Engineer: The target is beta-soluble NSF attachment protein from Percomorphaceae.

Target sequence: MGRFTIAAKHHITIAEIYESELVDIEKVAMSTMDNPLLKYNAKEYFFKASLCHFIVDELNAKLAIEKYEEMFPAFTDSRELKLLKKLLEAHEEQNSEAFTEAVKEFDSVSRLDQWLTTMLLRIKKTIQGDAGDLK

Starting binder: SSESSREEKERLLMRLEELLEEGGGEENNEQILQIAQQLIEIIMNQIFRSLDGESDSEEEREEVFS

Co-folded model of the target and the binder:
């Protein structure tokens, strides 16, 4: 007998977009990961998928990264995965300073593009949004 | 607009699956890569719009580093 509000409907729609897009990103990543000429592109695709999981749920990101390492062992040595692991640890500890340092280190090698900057900022803000819980 | 982007994405996904089923991945590599890059761009744009992001990338950059 409950009634949905407009805000509740918007949350459902956002979750549906992320779930569908994650399936499609993973299909793209898998299409390239077994090809010796295309596999370095797969690193970028798994990186983006991991960030999408991170936006939705920290635990989902952790589980997805473990799955991606098993599927694509070359991902383990990537600096993209090294960043993701540092971000997960910082986020789990609610340590925004460690998060920022990891992002700065990554940026120093190759400047963040706009998409990545926005994604990382949104993830970082979920740490700062919980700062009140420590009081 | 969003329905048109979804139809284009589905068409590209179908084409990608067709190329993978044709077997000889090496002769299809350029097409697979091109389709993969188009799909990723469509998907990333849809996700980016859902993030309520500002178009001023320098302001967001300073904020992520603050």
């Amino acid at each position: 007998m409950g009634r949905f509000t407009i805000a509740a409907k918007h949350h459902i729609t956002i979750a549906e977009i992320y779930e569908s897009e994650l399936v499609d990103i993973e299909k793209v990543a898998m299409s390239t990961m077994d090809n010796p000429l295309l596999k370095y592109n797969a690193k970028e695709y798994f990186f983006k998928a991991s960030l999408c999981h991170f936006i939705v749920d920290e635990l989902n990101a952790k589980l997805a990264i473990e799955k991606y390492e098993e599927m694509f062992p070359a991902f383990t040595d990537s600096r993209e995965l090294k960043l993701l692991k540092k971000l997960l640890e910082a986020h789990e500890e609610q340590n925004s300073e460690a998060f920022t340092e990891a992002v700065k280190e990554f940026d120093s090698v190759s400047r963040l593009d706009q998409w990545l900057t926005t994604m990382l900022l949104r993830i970082k803000k979920t740490i700062q949004g919980d700062a009140g819980d420590l009081k | 607009s969003s329905e048109s982007s979804r139809e284009e994405k589905e068409r590209l996904l179908m084409r990608l699956e067709e190329l993978l089923e044709e077997g000889g991945g090496e002769e299809n590599n350029e097409q697979i890569l091109q389709i993969a890059q188009q799909l990723i761009e469509i998907i990333m744009n849809q996700i980016f719009r859902s993030l309520d992001g500002e178009s001023d990338s320098e302001e967001e950059r300073e904020e992520v580093f603050s």

Analyst: All structures and binding effects here are computed predictions, not measurements.

Engineer: The first trial is V64L, in the binder's third helix. What happens?

Analyst: Predicted binding is essentially unchanged, so the starting design remains the current lead. Like valine, leucine rests against the target's L120 and L121 and keeps a backbone hydrogen bond to K124. It also reaches V103 and T117, but the binder's F65 loses target L112, which may offset that.

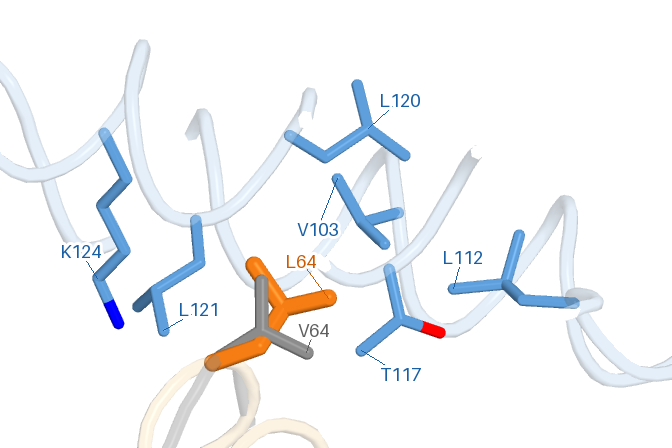
V64L beside target V103, T117, L120 and L121, with the old side chain gray, the new one orange and target residues blue. Dashes in these pictures mark polar contacts in a single prediction; the discussion ignores those that don't recur across predictions.

Engineer: What about I40L/F65W, in the second and third helices?

Analyst: That is a large predicted loss. Leucine at 40 keeps the target's Y45 and K48 but gives up V28. The bulkier tryptophan at 65 leaves target K104, D107 and L112, holds V103, and settles against T100, T117, L120 and L121. Poorer fit at either site could be responsible.

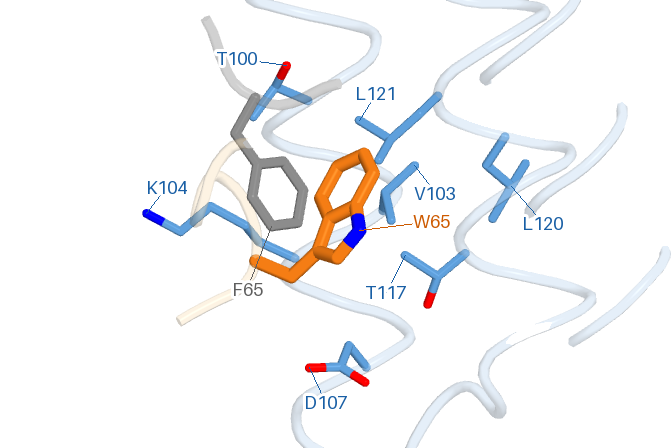
F65W with target V103, K104, D107, L120 and L121, the old binder overlaid on the new pose.

Engineer: And L51Y/S66D, in the second helix and at the tail?

Analyst: The pair brings a predicted loss. Tyrosine at 51 touches the target's T118 and R122, but lacks leucine's contacts with I55 and M119 and its backbone hydrogen bond to R122. Residue 66 keeps its backbone bond to target K124. I suspect the ring fits poorly, though the added negative charge could also matter.

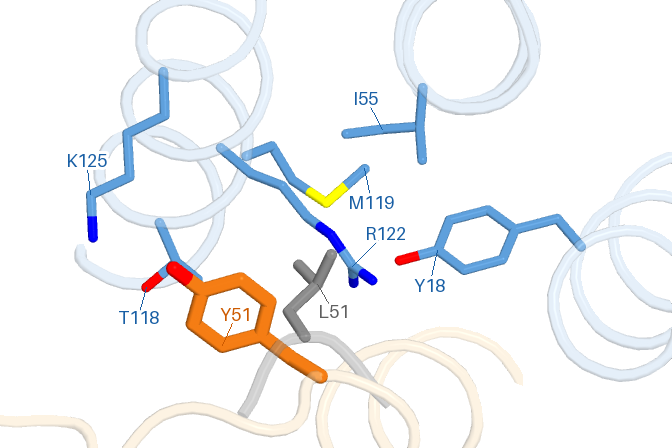
L51Y among target I55, T118, M119 and R122.

Engineer: How does F48N/S66H fare?

Analyst: It comes out as a predicted loss. F48, in the second helix, lies against the target's Q114, W115 and T118, whereas the small, polar asparagine only grazes the latter two. Histidine at 66 preserves the backbone bond to target K124. Lost nonpolar cover is a plausible cause, but neither replacement is tested alone.

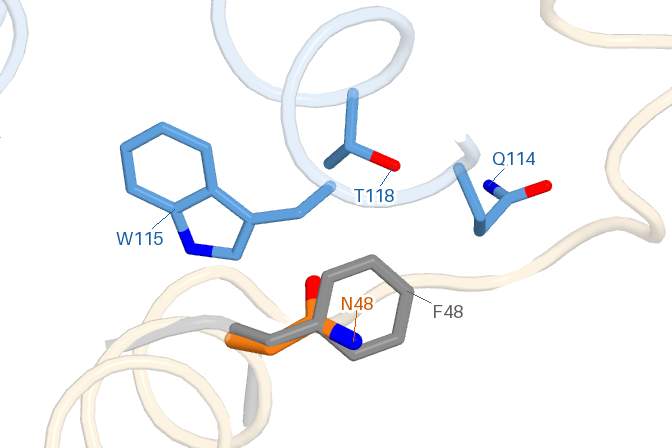
F48N next to target Q114, W115 and T118.

Engineer: What does I40M do?

Analyst: It gives a predicted gain and becomes the current lead. Methionine keeps the target's V28 and Y45 and reaches I25, with K48 no longer a steady contact in this comparison. Its flexible, unbranched chain probably fits this nonpolar patch better. The binder's E10 also no longer sits near target D24, which may ease repulsion.

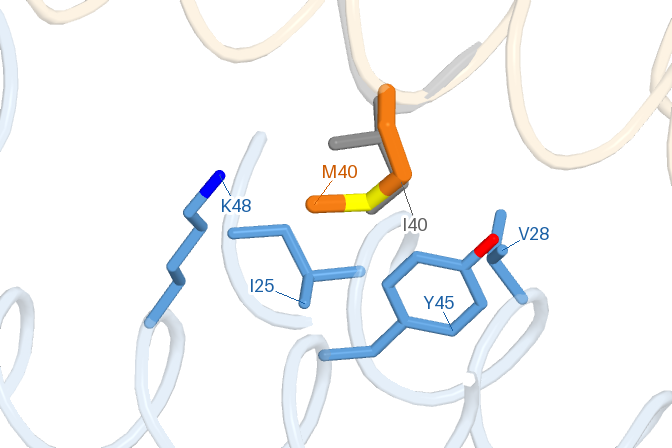
I40M with target I25, V28, Y45 and K48.

Engineer: With M40 in place, what about S2E/L13F in the first helix?

Analyst: The prediction stays level, and the current lead stands. Neither serine nor glutamate at 2 makes lasting contact with the target. Phenylalanine at 13 adds target V28 to leucine's D24 and K27, while the binder's K9 lies less closely against D24.

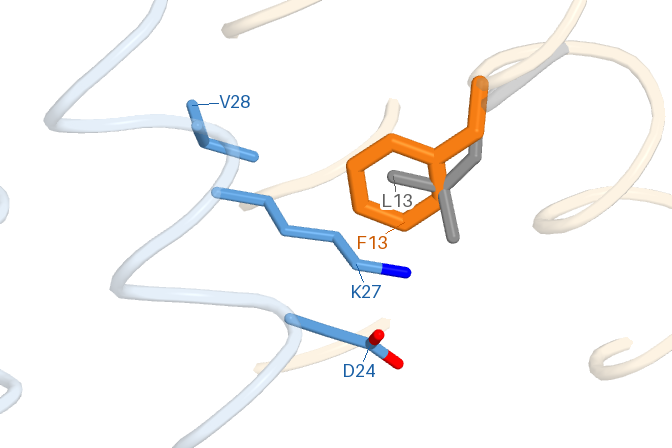
L13F, from S2E/L13F, near target D24, K27 and V28.

Engineer: And L13F alone?

Analyst: There is no appreciable predicted change. The ring again adds target V28, so this site seems to have room for a larger side chain without rewarding it.

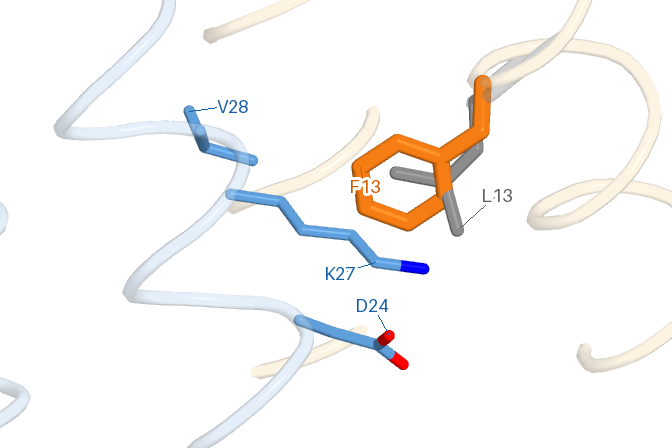
L13F beside target D24, K27 and V28.

Engineer: What comes of L16I/L51F?

Analyst: A large loss is predicted. In the first helix, isoleucine at 16 hardly reaches the target's S31, which leucine touches. Phenylalanine at 51 retains target T118, M119 and R122, including the backbone bond. The contacts don't explain so large a drop, although both trials with a ring at 51 fare poorly.

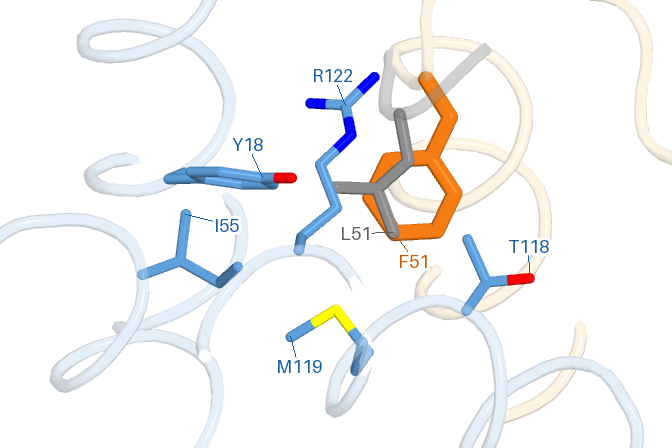
L51F with target T118, M119 and R122.

Engineer: Next is K9H/V64H, in the first and third helices.

Analyst: The predicted loss is large. Histidine at 9 trades lysine's salt bridges with the target's E21 and D24 for a hydrogen bond to D24. Histidine at 64 keeps target L121 but loses L120 and the backbone bond to K124, and the binder's F65 shifts onto those residues. Losing the charge could hurt, as could putting a polar ring against leucines.

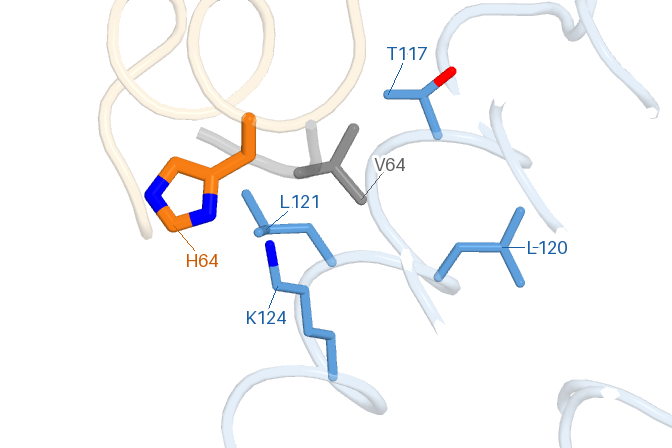
V64H near target L120, L121 and K124.

Engineer: How about N29T/S50R, toward opposite ends of the second helix?

Analyst: Together they yield a predicted gain and join M40 in the current lead. Threonine at 29 keeps the hydrogen bond to the target's N35 and adds contact with L37 and L38, which suits its methyl group. Serine at 50 only skims the target, whereas arginine stretches along I17 and E21 and forms a salt bridge with E21, as the binder's K9 loses its own. Either replacement, or both, may account for the gain.

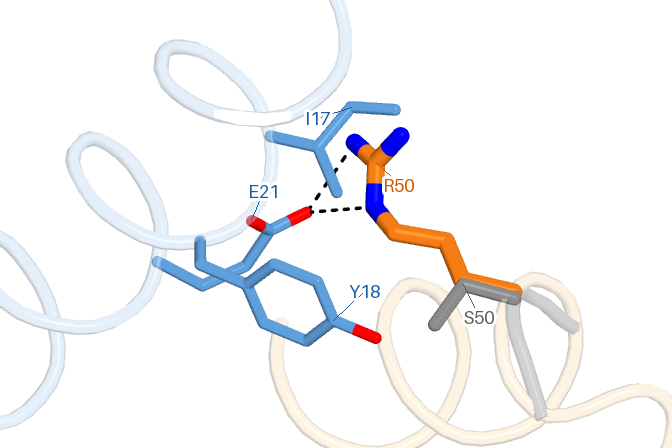
S50R with target I17, Y18 and E21.

Engineer: On that design, what does E63Q do in the third helix?

Analyst: It is neutral in the prediction and isn't kept. Glutamine stays against the target's L121, loses the salt bridge with K125 and gains a backbone hydrogen bond to K124. That charge pair appears dispensable.

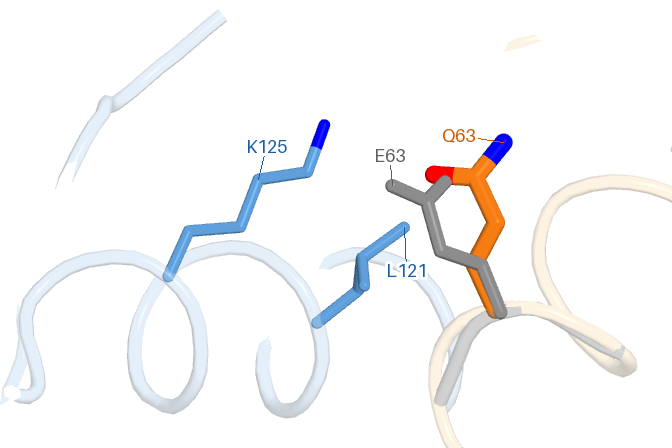
E63Q beside target L121 and K125.

Engineer: And S57P, in the loop before that helix?

Analyst: Predicted binding holds steady. Proline rests against the target's Q114, which serine only brushes, and the binder's I47 regains target Y18. Neither contact brings an evident benefit.

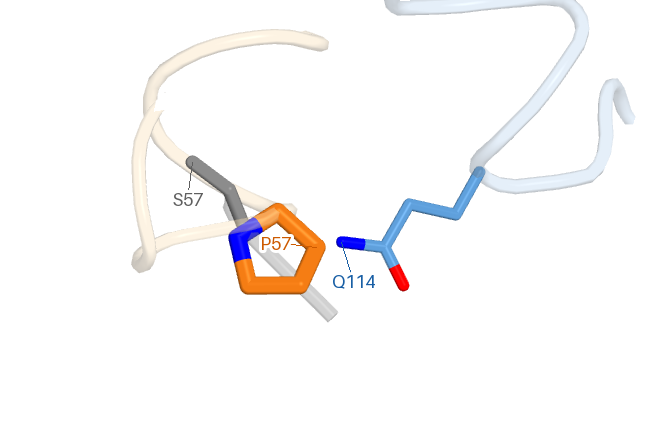
S57P next to target Q114.

Engineer: What about F48L?

Analyst: No real difference is predicted. Leucine lets go of the target's Q114 but still covers W115 and T118. Given the asparagine trial, I infer that nonpolar bulk matters more here than an aromatic ring.

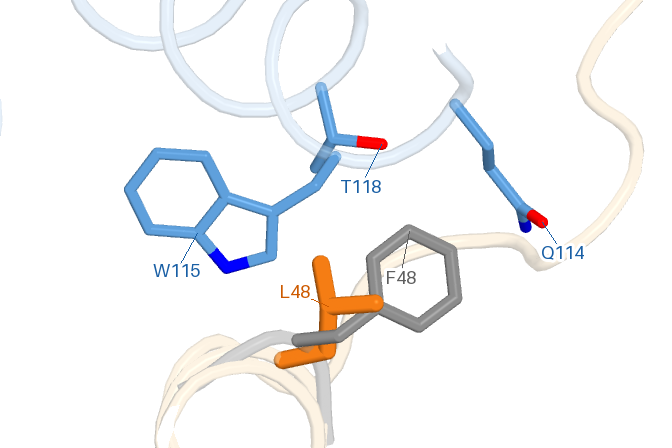
F48L with target Q114, W115 and T118.

Engineer: How does I32L, in the second helix, compare?

Analyst: It ties with the current lead in the prediction. Leucine keeps the target's L38 and adds S31, so either branched shape seems to serve.

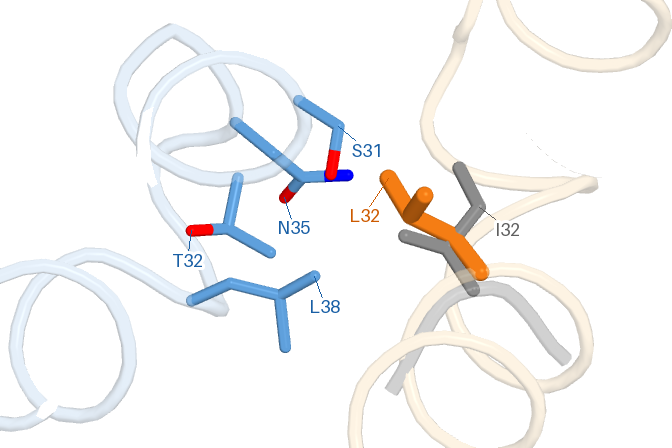
I32L near target S31 and L38.

Engineer: R61E reverses a charge in the third helix. What follows?

Analyst: Predicted binding is about the same. Arginine forms a salt bridge with the target's D107 but also lies against the like-charged R111. Glutamate leaves both and only grazes L121 and K125. The binder's E60 loses its hydrogen bond to target T118, while the binder's D52 pairs with target R122, so the changes may cancel.

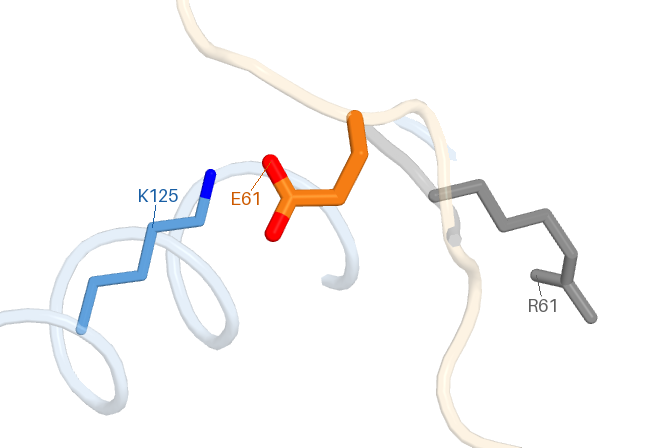
R61E with target K125, the old binder overlaid on the new pose.

Engineer: What about L20N/F48L?

Analyst: The prediction shows neither gain nor loss. Asparagine at 20, in the first helix, touches the target's S31 just as leucine does, and a polar partner can reasonably suit serine. Leucine at 48 again keeps target W115 and T118 without Q114.

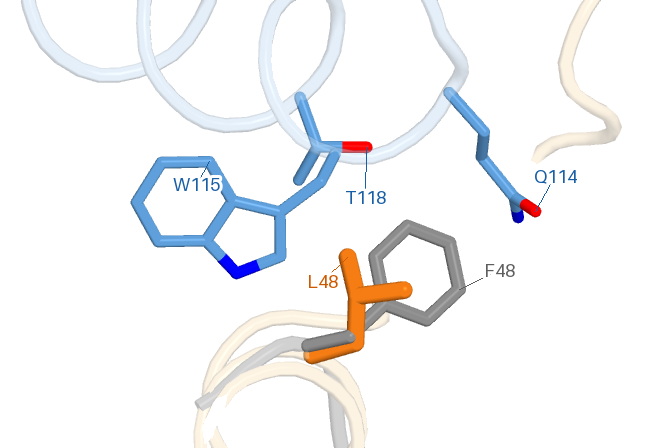
F48L, from L20N/F48L, beside target Q114, W115 and T118.

Engineer: And A36S/S57P?

Analyst: These leave predicted binding much as it is. Serine at 36, in the second helix, keeps alanine's contact with the target's Y45 and adds a hydrogen bond to it, while proline again meets target Q114. The new bond may only repay the cost of taking a hydroxyl out of water.

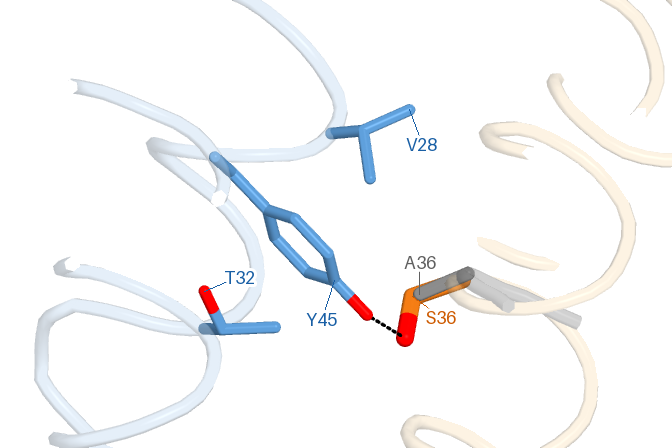
A36S with target V28, T32 and Y45.

Engineer: What does R61K do?

Analyst: It makes no meaningful predicted difference. Lysine keeps the salt bridge with the target's D107 and avoids R111, losing both the repulsion and the contact there. As with glutamate, the position looks tolerant.

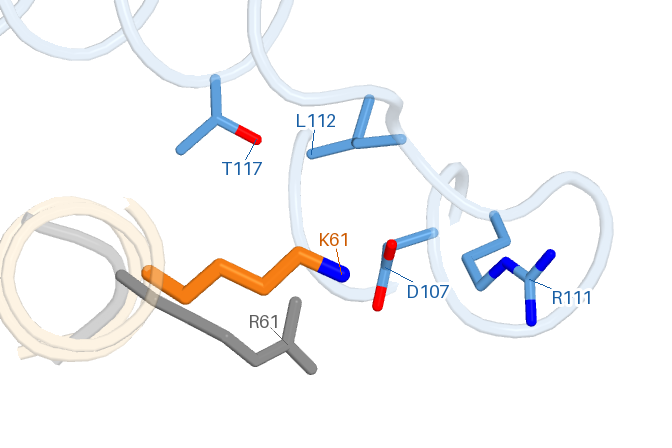
R61K near target D107 and R111.

Engineer: Which design is best overall?

Analyst: The one carrying N29T/I40M/S50R, a predicted gain over the start with a confidently modelled interface.

Final binder: SSESSREEKERLLMRLEELLEEGGGEENTEQILQIAQQLMEIIMNQIFRRLDGESDSEEEREEVFS

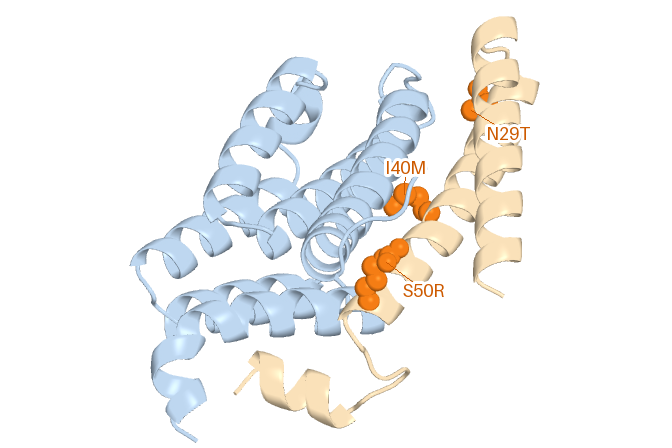
The final complex, with the target pale blue, the binder pale orange and the side chains changed from the start as orange spheres.

Engineer: So what does this target want from a binder?

Analyst: The predictions favor a largely nonpolar second helix. Methionine at 40, against the target's I25, V28 and Y45, is the only replacement that brings a predicted gain alone. Phenylalanine or leucine suits 48, over target W115 and T118, and leucine suits 51, by target M119. The binder's I43, M44 and I47 also line this face, but are untested. Toward the helix ends, the predictions favor T29, by target N35, L37 and L38, together with R50, which pairs with target E21.

In the third helix, they favor valine or leucine at 64 against target L120 and L121, and retaining F65 by target V103. In the first, they favor keeping K9 near target D24 and L16 by target S31. Binder positions 13, 20, 32, 36, 57, 61 and 63 tolerate the replacements tried, so an extra contact need not improve predicted binding.

The main things to avoid are rings at 51, a small polar residue at 48, histidine at 9 or 64, leucine at 40, tryptophan at 65 and isoleucine at 16. Each of those predicted losses comes from a paired trial, so the individual blame remains uncertain.